# Fitting a minibinder to endoribonuclease YbeY

A tyrosine on a helix of endoribonuclease YbeY sits among several side chains of a 69-residue minibinder, offering them both a ring to rest against and a hydrogen-bonding partner.

The target sequence is: MRIDITVDKEFKKSLSVPWLRAIARRILIAQCAEASSEVGIYITGQDKIRELNRVYRKKDCPTDVLSFSFFVKEASADATTHPDFPPALNGGINLGEVVISLPQAEIQAAEYGHSLKRELARLLIHGIMHLLGFDHEIEADAVIMEDRELQILKTLESELS

The starting binder is: DDRYEYEFYISLEIVEELSDDESLIRSDYRRIWRDKETGEEIIKNYTAYAVGKKNDSDVIAFYNFTLNN

Computed backbone of the complex, before any changes:
Amino acid sequence: MRIDITVDKEFKKSLSVPWLRAIARRILIAQCAEASSEVGIYITGQDKIRELNRVYRKKDCPTDVLSFSFFVKEASADATTHPDFPPALNGGINLGEVVISLPQAEIQAAEYGHSLKRELARLLIHGIMHLLGFDHEIEADAVIMEDRELQILKTLESELS
Amino acid sequence: DDRYEYEFYISLEIVEELSDDESLIRSDYRRIWRDKETGEEIIKNYTAYAVGKKNDSDVIAFYNFTLNN
Repeated sequence: MRIDITVDKEFKKSLSVPWLRAIARRILIAQCAEASSEVGIYITGQDKIRELNRVYRKKDCPTDVLSFSFFVKEASADATTHPDFPPALNGGINLGEVVISLPQAEIQAAEYGHSLKRELARLLIHGIMHLLGFDHEIEADAVIMEDRELQILKTLESELS
Repeated sequence: DDRYEYEFYISLEIVEELSDDESLIRSDYRRIWRDKETGEEIIKNYTAYAVGKKNDSDVIAFYNFTLNN
């Protein structure tokens, strides 16, 4: 499986890309993702994620994480005519992109009283779960998703200090 | 360490207001893999569409992907 990570220049010194890649790999393995799967992760700031949130969700404010799914859902007419996704560089399936605001994660880590690493892991679990087809629009599905997120987070605790 | 440096660029444009609450959004992606040993680059450009709408979930589904190499 391939995990492609982009970090905006201003944040490159604020986190370890190898660490983030290892966390994402463990999440995908825990969810039994195909060994040939590919996911993108983009670490950015408040201005960029606010722009994405405003355009895609009509909410003109920062948020902590957004997931851009390449997954096809049964939807309106012609939504089933997706063009060919490029295969992963290793011939796998590209799940999509997870976009995280590092400044927002820093704010939330401080508010919750835990490490930045723990907050990044929590947000990344949440984002990847969405790419894998989990949903929280219905209350029952939200409970299942939250429980699975906590289970995965527990398996990562040695990496979160 | 990994062998490839990865860069991801996304630009977006509201191309049509479908209603008071919904917009058609065109998104252009550029993905660049640079081999740290050889300096060789692999560049892929894509266009995709989404519906922007209020109170959507924090997952955005894309459709009509087109490779623009």

That tyrosine is target Tyr56. All structures and binding effects here come from computation, and none is measured. Each candidate mutates the incumbent, the best binder so far, and replaces it only by ranking higher.

## The helix face and nearby loops

Binder Ile25 touches target Val55 and Tyr56, while binder Phe62 meets target Tyr56, Phe68 and Phe70. Does a candidate with I25V and F62L bind more tightly or more loosely?

More tightly, by prediction, and it becomes the incumbent. Val25 keeps both partners. Leu62 retains Phe70 and a backbone bond to target Ser69, and binder Tyr4 gains target Leu89. Smaller side chains may let the binder settle better, though neither mutation can be credited alone.

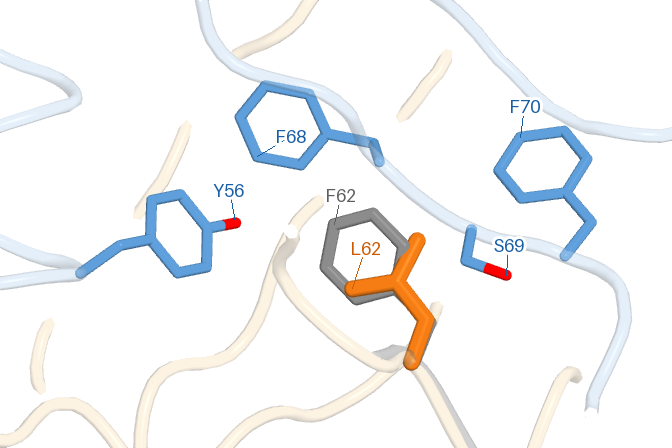
F62L, with the old side chain gray, the new one orange, and target Tyr56, Phe68, Ser69 and Phe70 blue. Each close-up shows one of several predicted models, with close polar atoms joined by dashes; the text counts only contacts that most of the models share.

Say we introduce L12P where binder Leu12 rests on target Leu52 and Val55. Gain, loss, or no real change?

A predicted gain, which is carried forward. Pro12 keeps those contacts and adds target Tyr56. Binder Ile10 also reaches Tyr56, and binder Tyr29 meets target Phe70. The compact ring probably allows a closer fit against the helix.

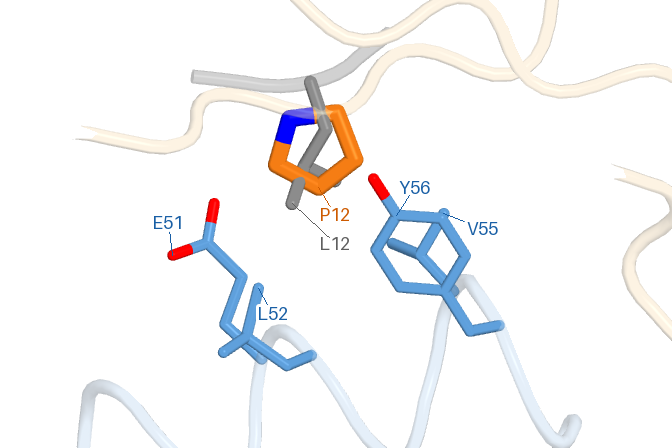
L12P beside target Glu51, Leu52, Val55 and Tyr56.

Binder Asp1 grazes target Arg21, and binder Lys54 brushes target Arg57, Lys58 and Lys59. Do D1E and K54R send binding up, down, or leave it flat?

Flat in the model, so the incumbent stays. Arg54 hydrogen-bonds to the Lys58 backbone, while Glu1 remains marginal. Both mutations preserve charge, which may be why little changes.

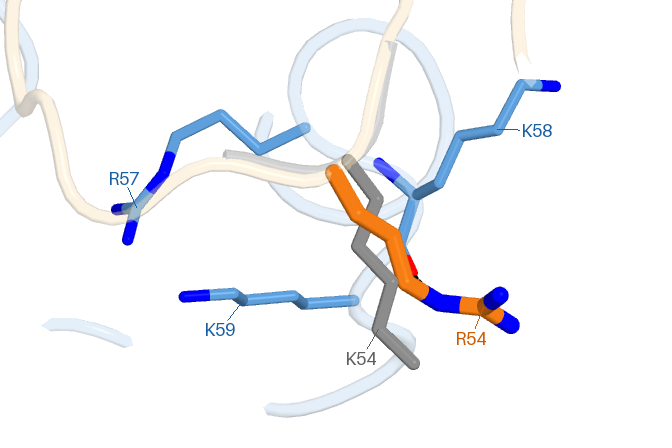
K54R near target Arg57, Lys58 and Lys59.

## The target's sheet and the histidine site

Binder Phe8 lies against target Tyr42 and Glu97 and makes a backbone hydrogen bond with target Thr6. Should F8D go into affinity maturation?

No; it is predicted to undermine binding severely. The candidate cannot be placed reliably, so its contacts are unknown. Trading an aromatic ring for a negative charge near Glu97 plausibly costs packing and adds repulsion.

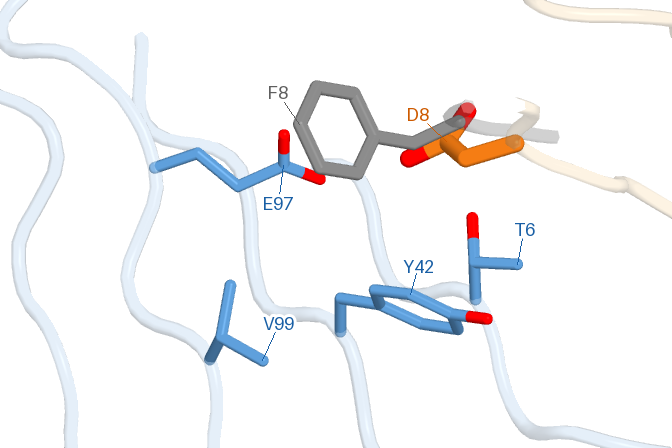
F8D with target Thr6, Tyr42, Glu97 and Val99.

Binder Asn55 and Ser57 make backbone hydrogen bonds with target Lys59 and Arg57 respectively, and Ser57 touches target Glu137. What is the net effect of N55G with S57M?

No net effect is predicted, and neither is kept. The same contacts persist, perhaps because backbone bonds depend little on these side chains.

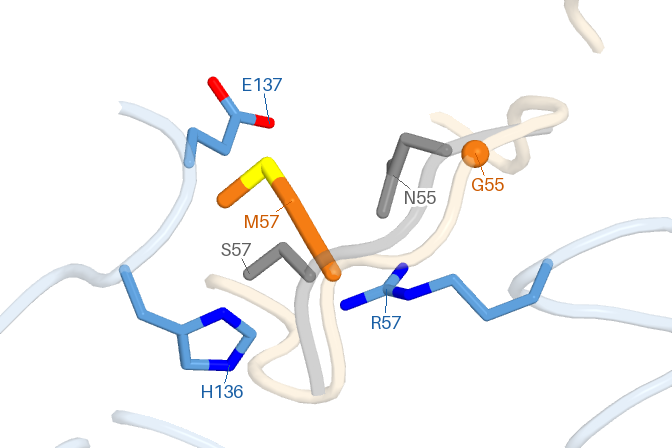
S57M and N55G near target Arg57, His136 and Glu137.

Binder Asp58 pairs with target Arg57, bonds to target His126 and Ser67, and lies near the like charge of target Asp64. Does D58L compromise binding?

No, modelled binding is intact, though the incumbent stands. Leu58 keeps the Ser67 backbone bond and nestles against target Val65, His126 and His130. New packing and relief of repulsion may offset the lost polar bonds.

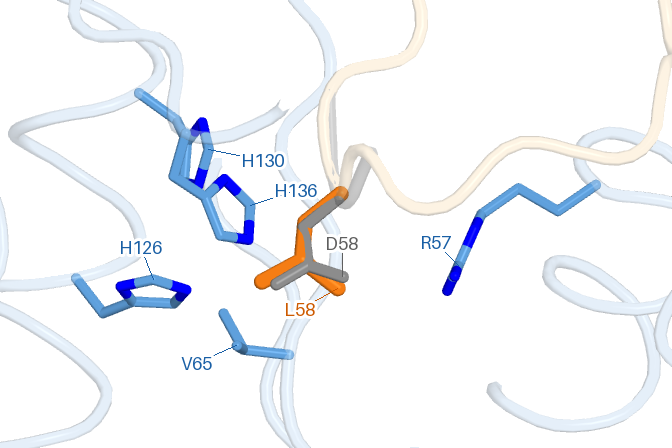
D58L among target Arg57, Val65, His126 and His130.

## Across the binder's sheet and its edges

Binder Pro12 contacts target Leu52, Val55 and Tyr56, and binder Lys53 shares a backbone bond with Tyr56. Do P12Y and K53D tighten or loosen binding?

Neither; computed binding is similar, and both are set aside. Tyr12 keeps Val55 but otherwise turns to target Glu51 and Arg54, while Asp53 adds a salt bridge to target Arg57. These polar gains may balance lost hydrophobic contact.

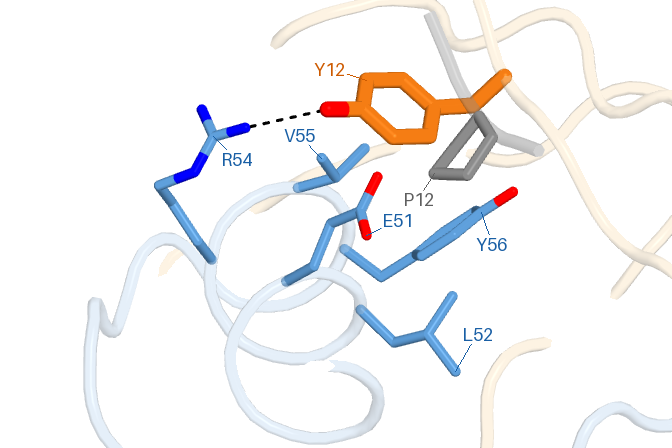
P12Y alongside target Glu51, Leu52, Arg54, Val55 and Tyr56.

Binder Tyr29 leans on target Phe70, and binder Ala61 hardly reaches target Ser69. Suppose we make Y29I and A61N: gain, loss, or no real change?

A gain in the model, making this the incumbent. Ile29 still meets Phe70, and Asn61 only skims Ser69. The contacts do not explain the improvement or show which mutation supplies it.

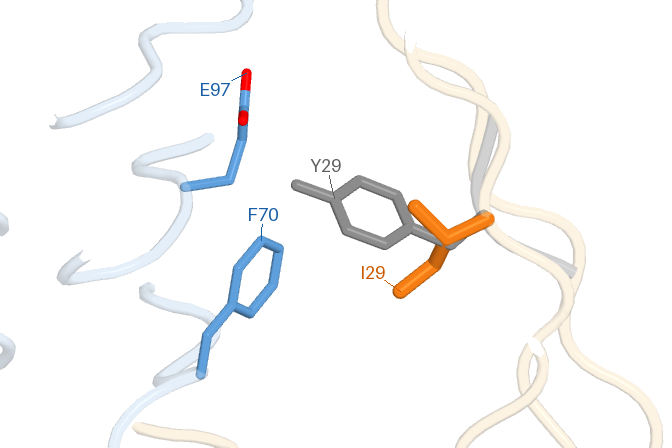
Y29I with target Phe70 and Glu97.

Binder Tyr6 touches target Asp4 and Ile5 and bonds to Thr6 and Glu97. Binder Asp58 now touches target Val65 and Leu66 and bonds to Ser67, His126 and His130. With Y6K and D58Q, is binding up, down, or flat?

Flat, by prediction; the incumbent remains. Lys6 forms a salt bridge with Asp4 but approaches target Arg2 and Arg21, so attraction and repulsion may cancel. Gln58 keeps the Ser67 and His126 bonds and adds others to target Thr63, Asp64 and Val65.

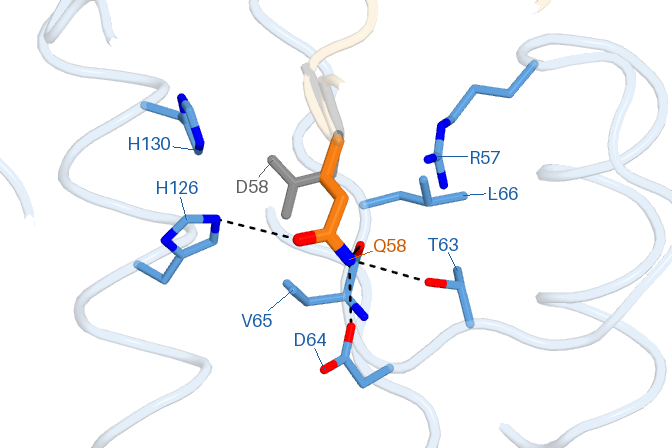
D58Q amid target Thr63, Asp64, Val65, His126 and His130.

Binder Phe8 still contacts target Tyr42 and Glu97, with its backbone bond to target Thr6. Does F8P belong in a maturation round?

No; predicted binding falls sharply. Pro8 touches Thr6 and Tyr42 but loses the hydrogen bond and Glu97, and binder Ile10 leaves target Leu52. Proline lacks a backbone NH and may distort the strand. The missing aromatic ring is a likely cost shared with F8D.

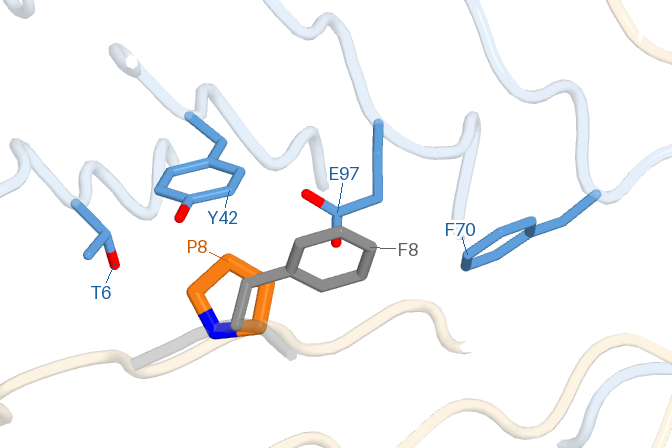
F8P facing target Thr6, Tyr42, Phe70 and Glu97.

Binder Ile10 fits against target Leu52, Tyr56 and Phe68, and binder Phe65 against target Phe70, Asp84, Phe85 and Pro86. What is the net effect of I10K with F65Y?

A large net loss in computed binding, so both are dropped. Lys10 gives up Leu52 and Tyr56, while Tyr65 loses Phe70 and bonds to the Asp84 and Phe85 backbones. Charge in a hydrophobic patch is a plausible cause, but the mutations are not tested separately.

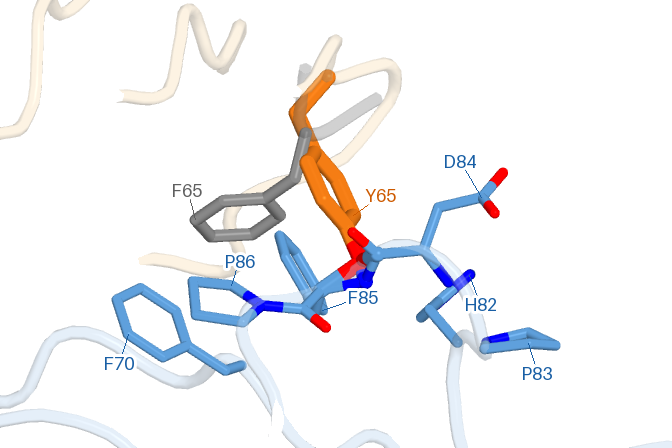
F65Y beside target Phe70, Asp84, Phe85 and Pro86.

## The loops and outer contacts

Binder Val59 touches target His130, and binder Phe65 spans target Phe70 and Asp84 through Pro86. Do V59T and F65V compromise binding?

No, it is expected to hold about level, leaving the incumbent in place. Thr59 adds a hydrogen bond to His130. Val65 loses Phe70 but keeps Phe85 and Pro86 and makes a backbone bond with Asp84, which may suffice.

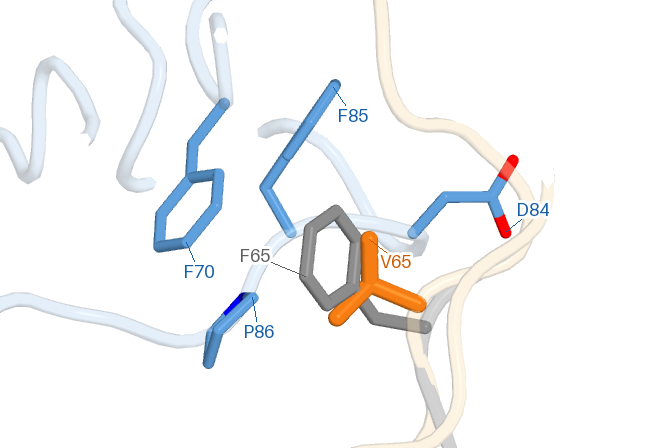
F65V against target Phe70, Asp84, Phe85 and Pro86.

Binder Asp1 makes only glancing contact with target Arg21 and Arg25. Does the D1A candidate bind more tightly or more loosely?

About equally in the model, so it is not adopted. Ala1 has no lasting partner, suggesting that this position contributes little. Binder Asp2 pairs with target Arg2 but also nears the like charge of target Asp4.

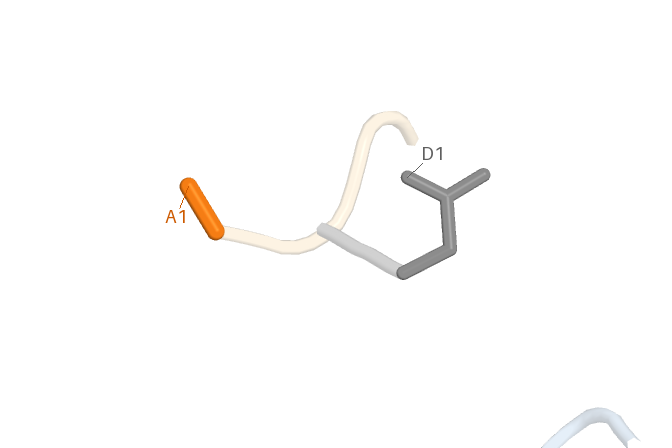
D1A, with the old binder overlaid on the new pose and no target residue close enough to draw.

Binder Asn55 makes backbone bonds with target Arg57 and Lys59, and binder Val59 rests on target His130. Say we combine N55Q and V59T: gain, loss, or no real change?

No real change is predicted, and the incumbent holds. Gln55 trades the Arg57 bond for packing, while Thr59 trades packing for a hydrogen bond to His130. The exchanges appear roughly even.

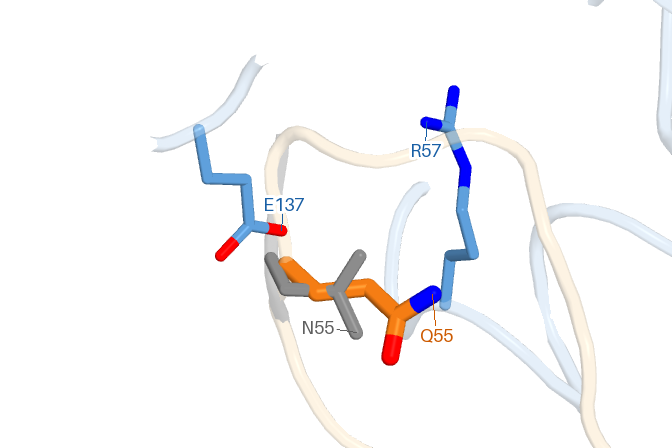
N55Q near target Arg57 and Glu137.

Binder Asp1 skims target Arg21 and Arg25, while binder Trp33 bonds to target Asp4 and covers target Leu89. Up, down, or flat for D1E with W33Y?

Computed binding is flat, and neither is retained. Glu1 finds no steady partner. Tyr33 keeps Leu89 and bonds to target Glu38 instead, so either polar aromatic seems adequate.

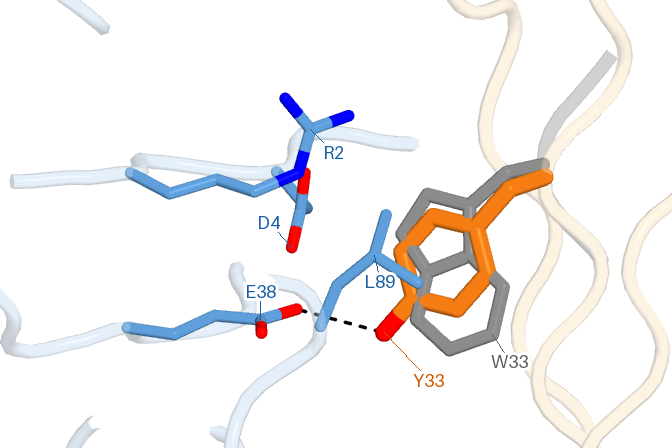
W33Y with target Arg2, Asp4, Glu38 and Leu89.

Binder Thr66 has no persistent target contact. Should T66S enter affinity maturation?

It is optional, since predicted binding is unaffected, and the incumbent keeps threonine. Ser66 is equally unengaged, which probably explains the tolerance. Binder Phe8 loses its backbone bond to target Thr6 without evident cost, suggesting that its ring matters more.

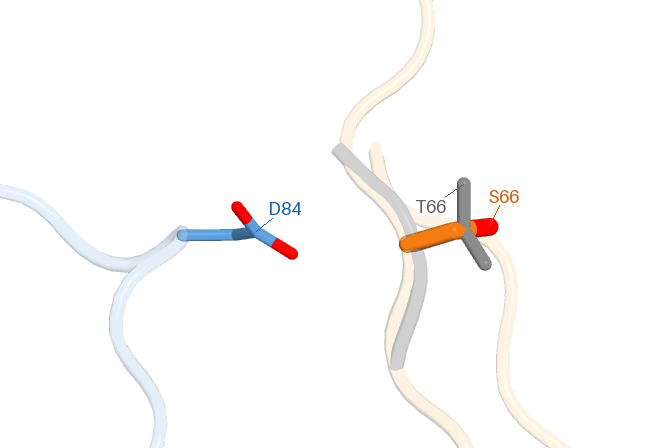
T66S shown with target Asp84.

Binder Asp56 forms a salt bridge with target Lys59, and binder Phe65 contacts target Phe70 and Asp84 through Pro86. What do D56G and F65V do on balance?

There is no net effect in the model, so the incumbent continues. Gly56 loses the bridge but makes a backbone bond with target Arg57, and Val65 touches only Pro86. The lost contacts seem dispensable in this combination.

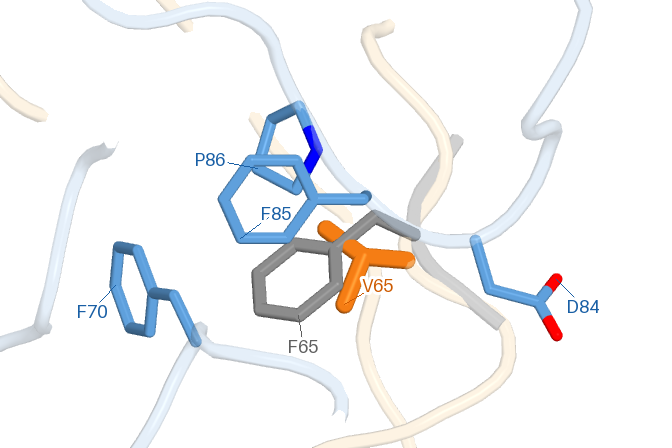
F65V alongside target Phe70, Asp84, Phe85 and Pro86.

Binder Lys54 lies along target Lys58, and binder Asn55 has backbone bonds to target Arg57 and Lys59. Is binding compromised by K54N with N55H?

No, it is predicted to stay much the same, and neither is carried forward. Asn54 shifts to Lys59, while His55 keeps both bonds and leans on Arg57. This loop again appears to rely mostly on backbone interactions.

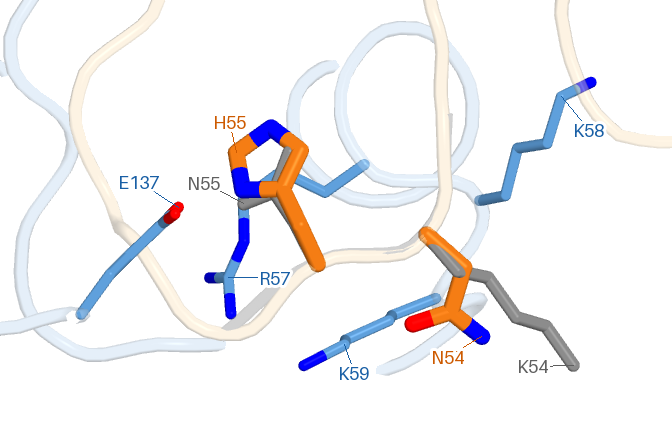
N55H and K54N near target Arg57, Lys58, Lys59 and Glu137.

## The whole interface

The best design carries L12P, I25V, Y29I, A61N and F62L, and its predicted binding is far better than that of the start.

Its sequence is: DDRYEYEFYISPEIVEELSDDESLVRSDIRRIWRDKETGEEIIKNYTAYAVGKKNDSDVINLYNFTLNN

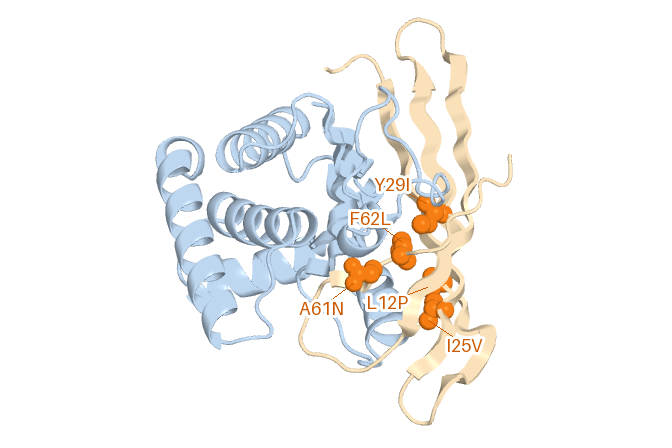
The final complex, with the target pale blue, the binder pale orange, and side chains that differ from the start as orange spheres.

The predictions favor compact hydrophobic side chains around target Tyr56, Phe68 and Phe70, supplied by binder Ile10, Pro12, Val25, Ile29, Ile60 and Leu62. Of the retained mutations, only L12P is tested alone. Binder residues 58, 60 and 62 also pair their backbones with target Ser67 and Ser69, while polar aromatics at binder positions 6 and 33 meet target Asp4.

Binder positions 1, 53 to 59 and 66 tolerate the mutations tried, but added polar contacts there bring no predicted advantage. Above all, the models favor keeping phenylalanine at binder position 8, against target Tyr42 and Glu97. They argue against aspartate or proline there, and against combining lysine at position 10 with tyrosine at position 65.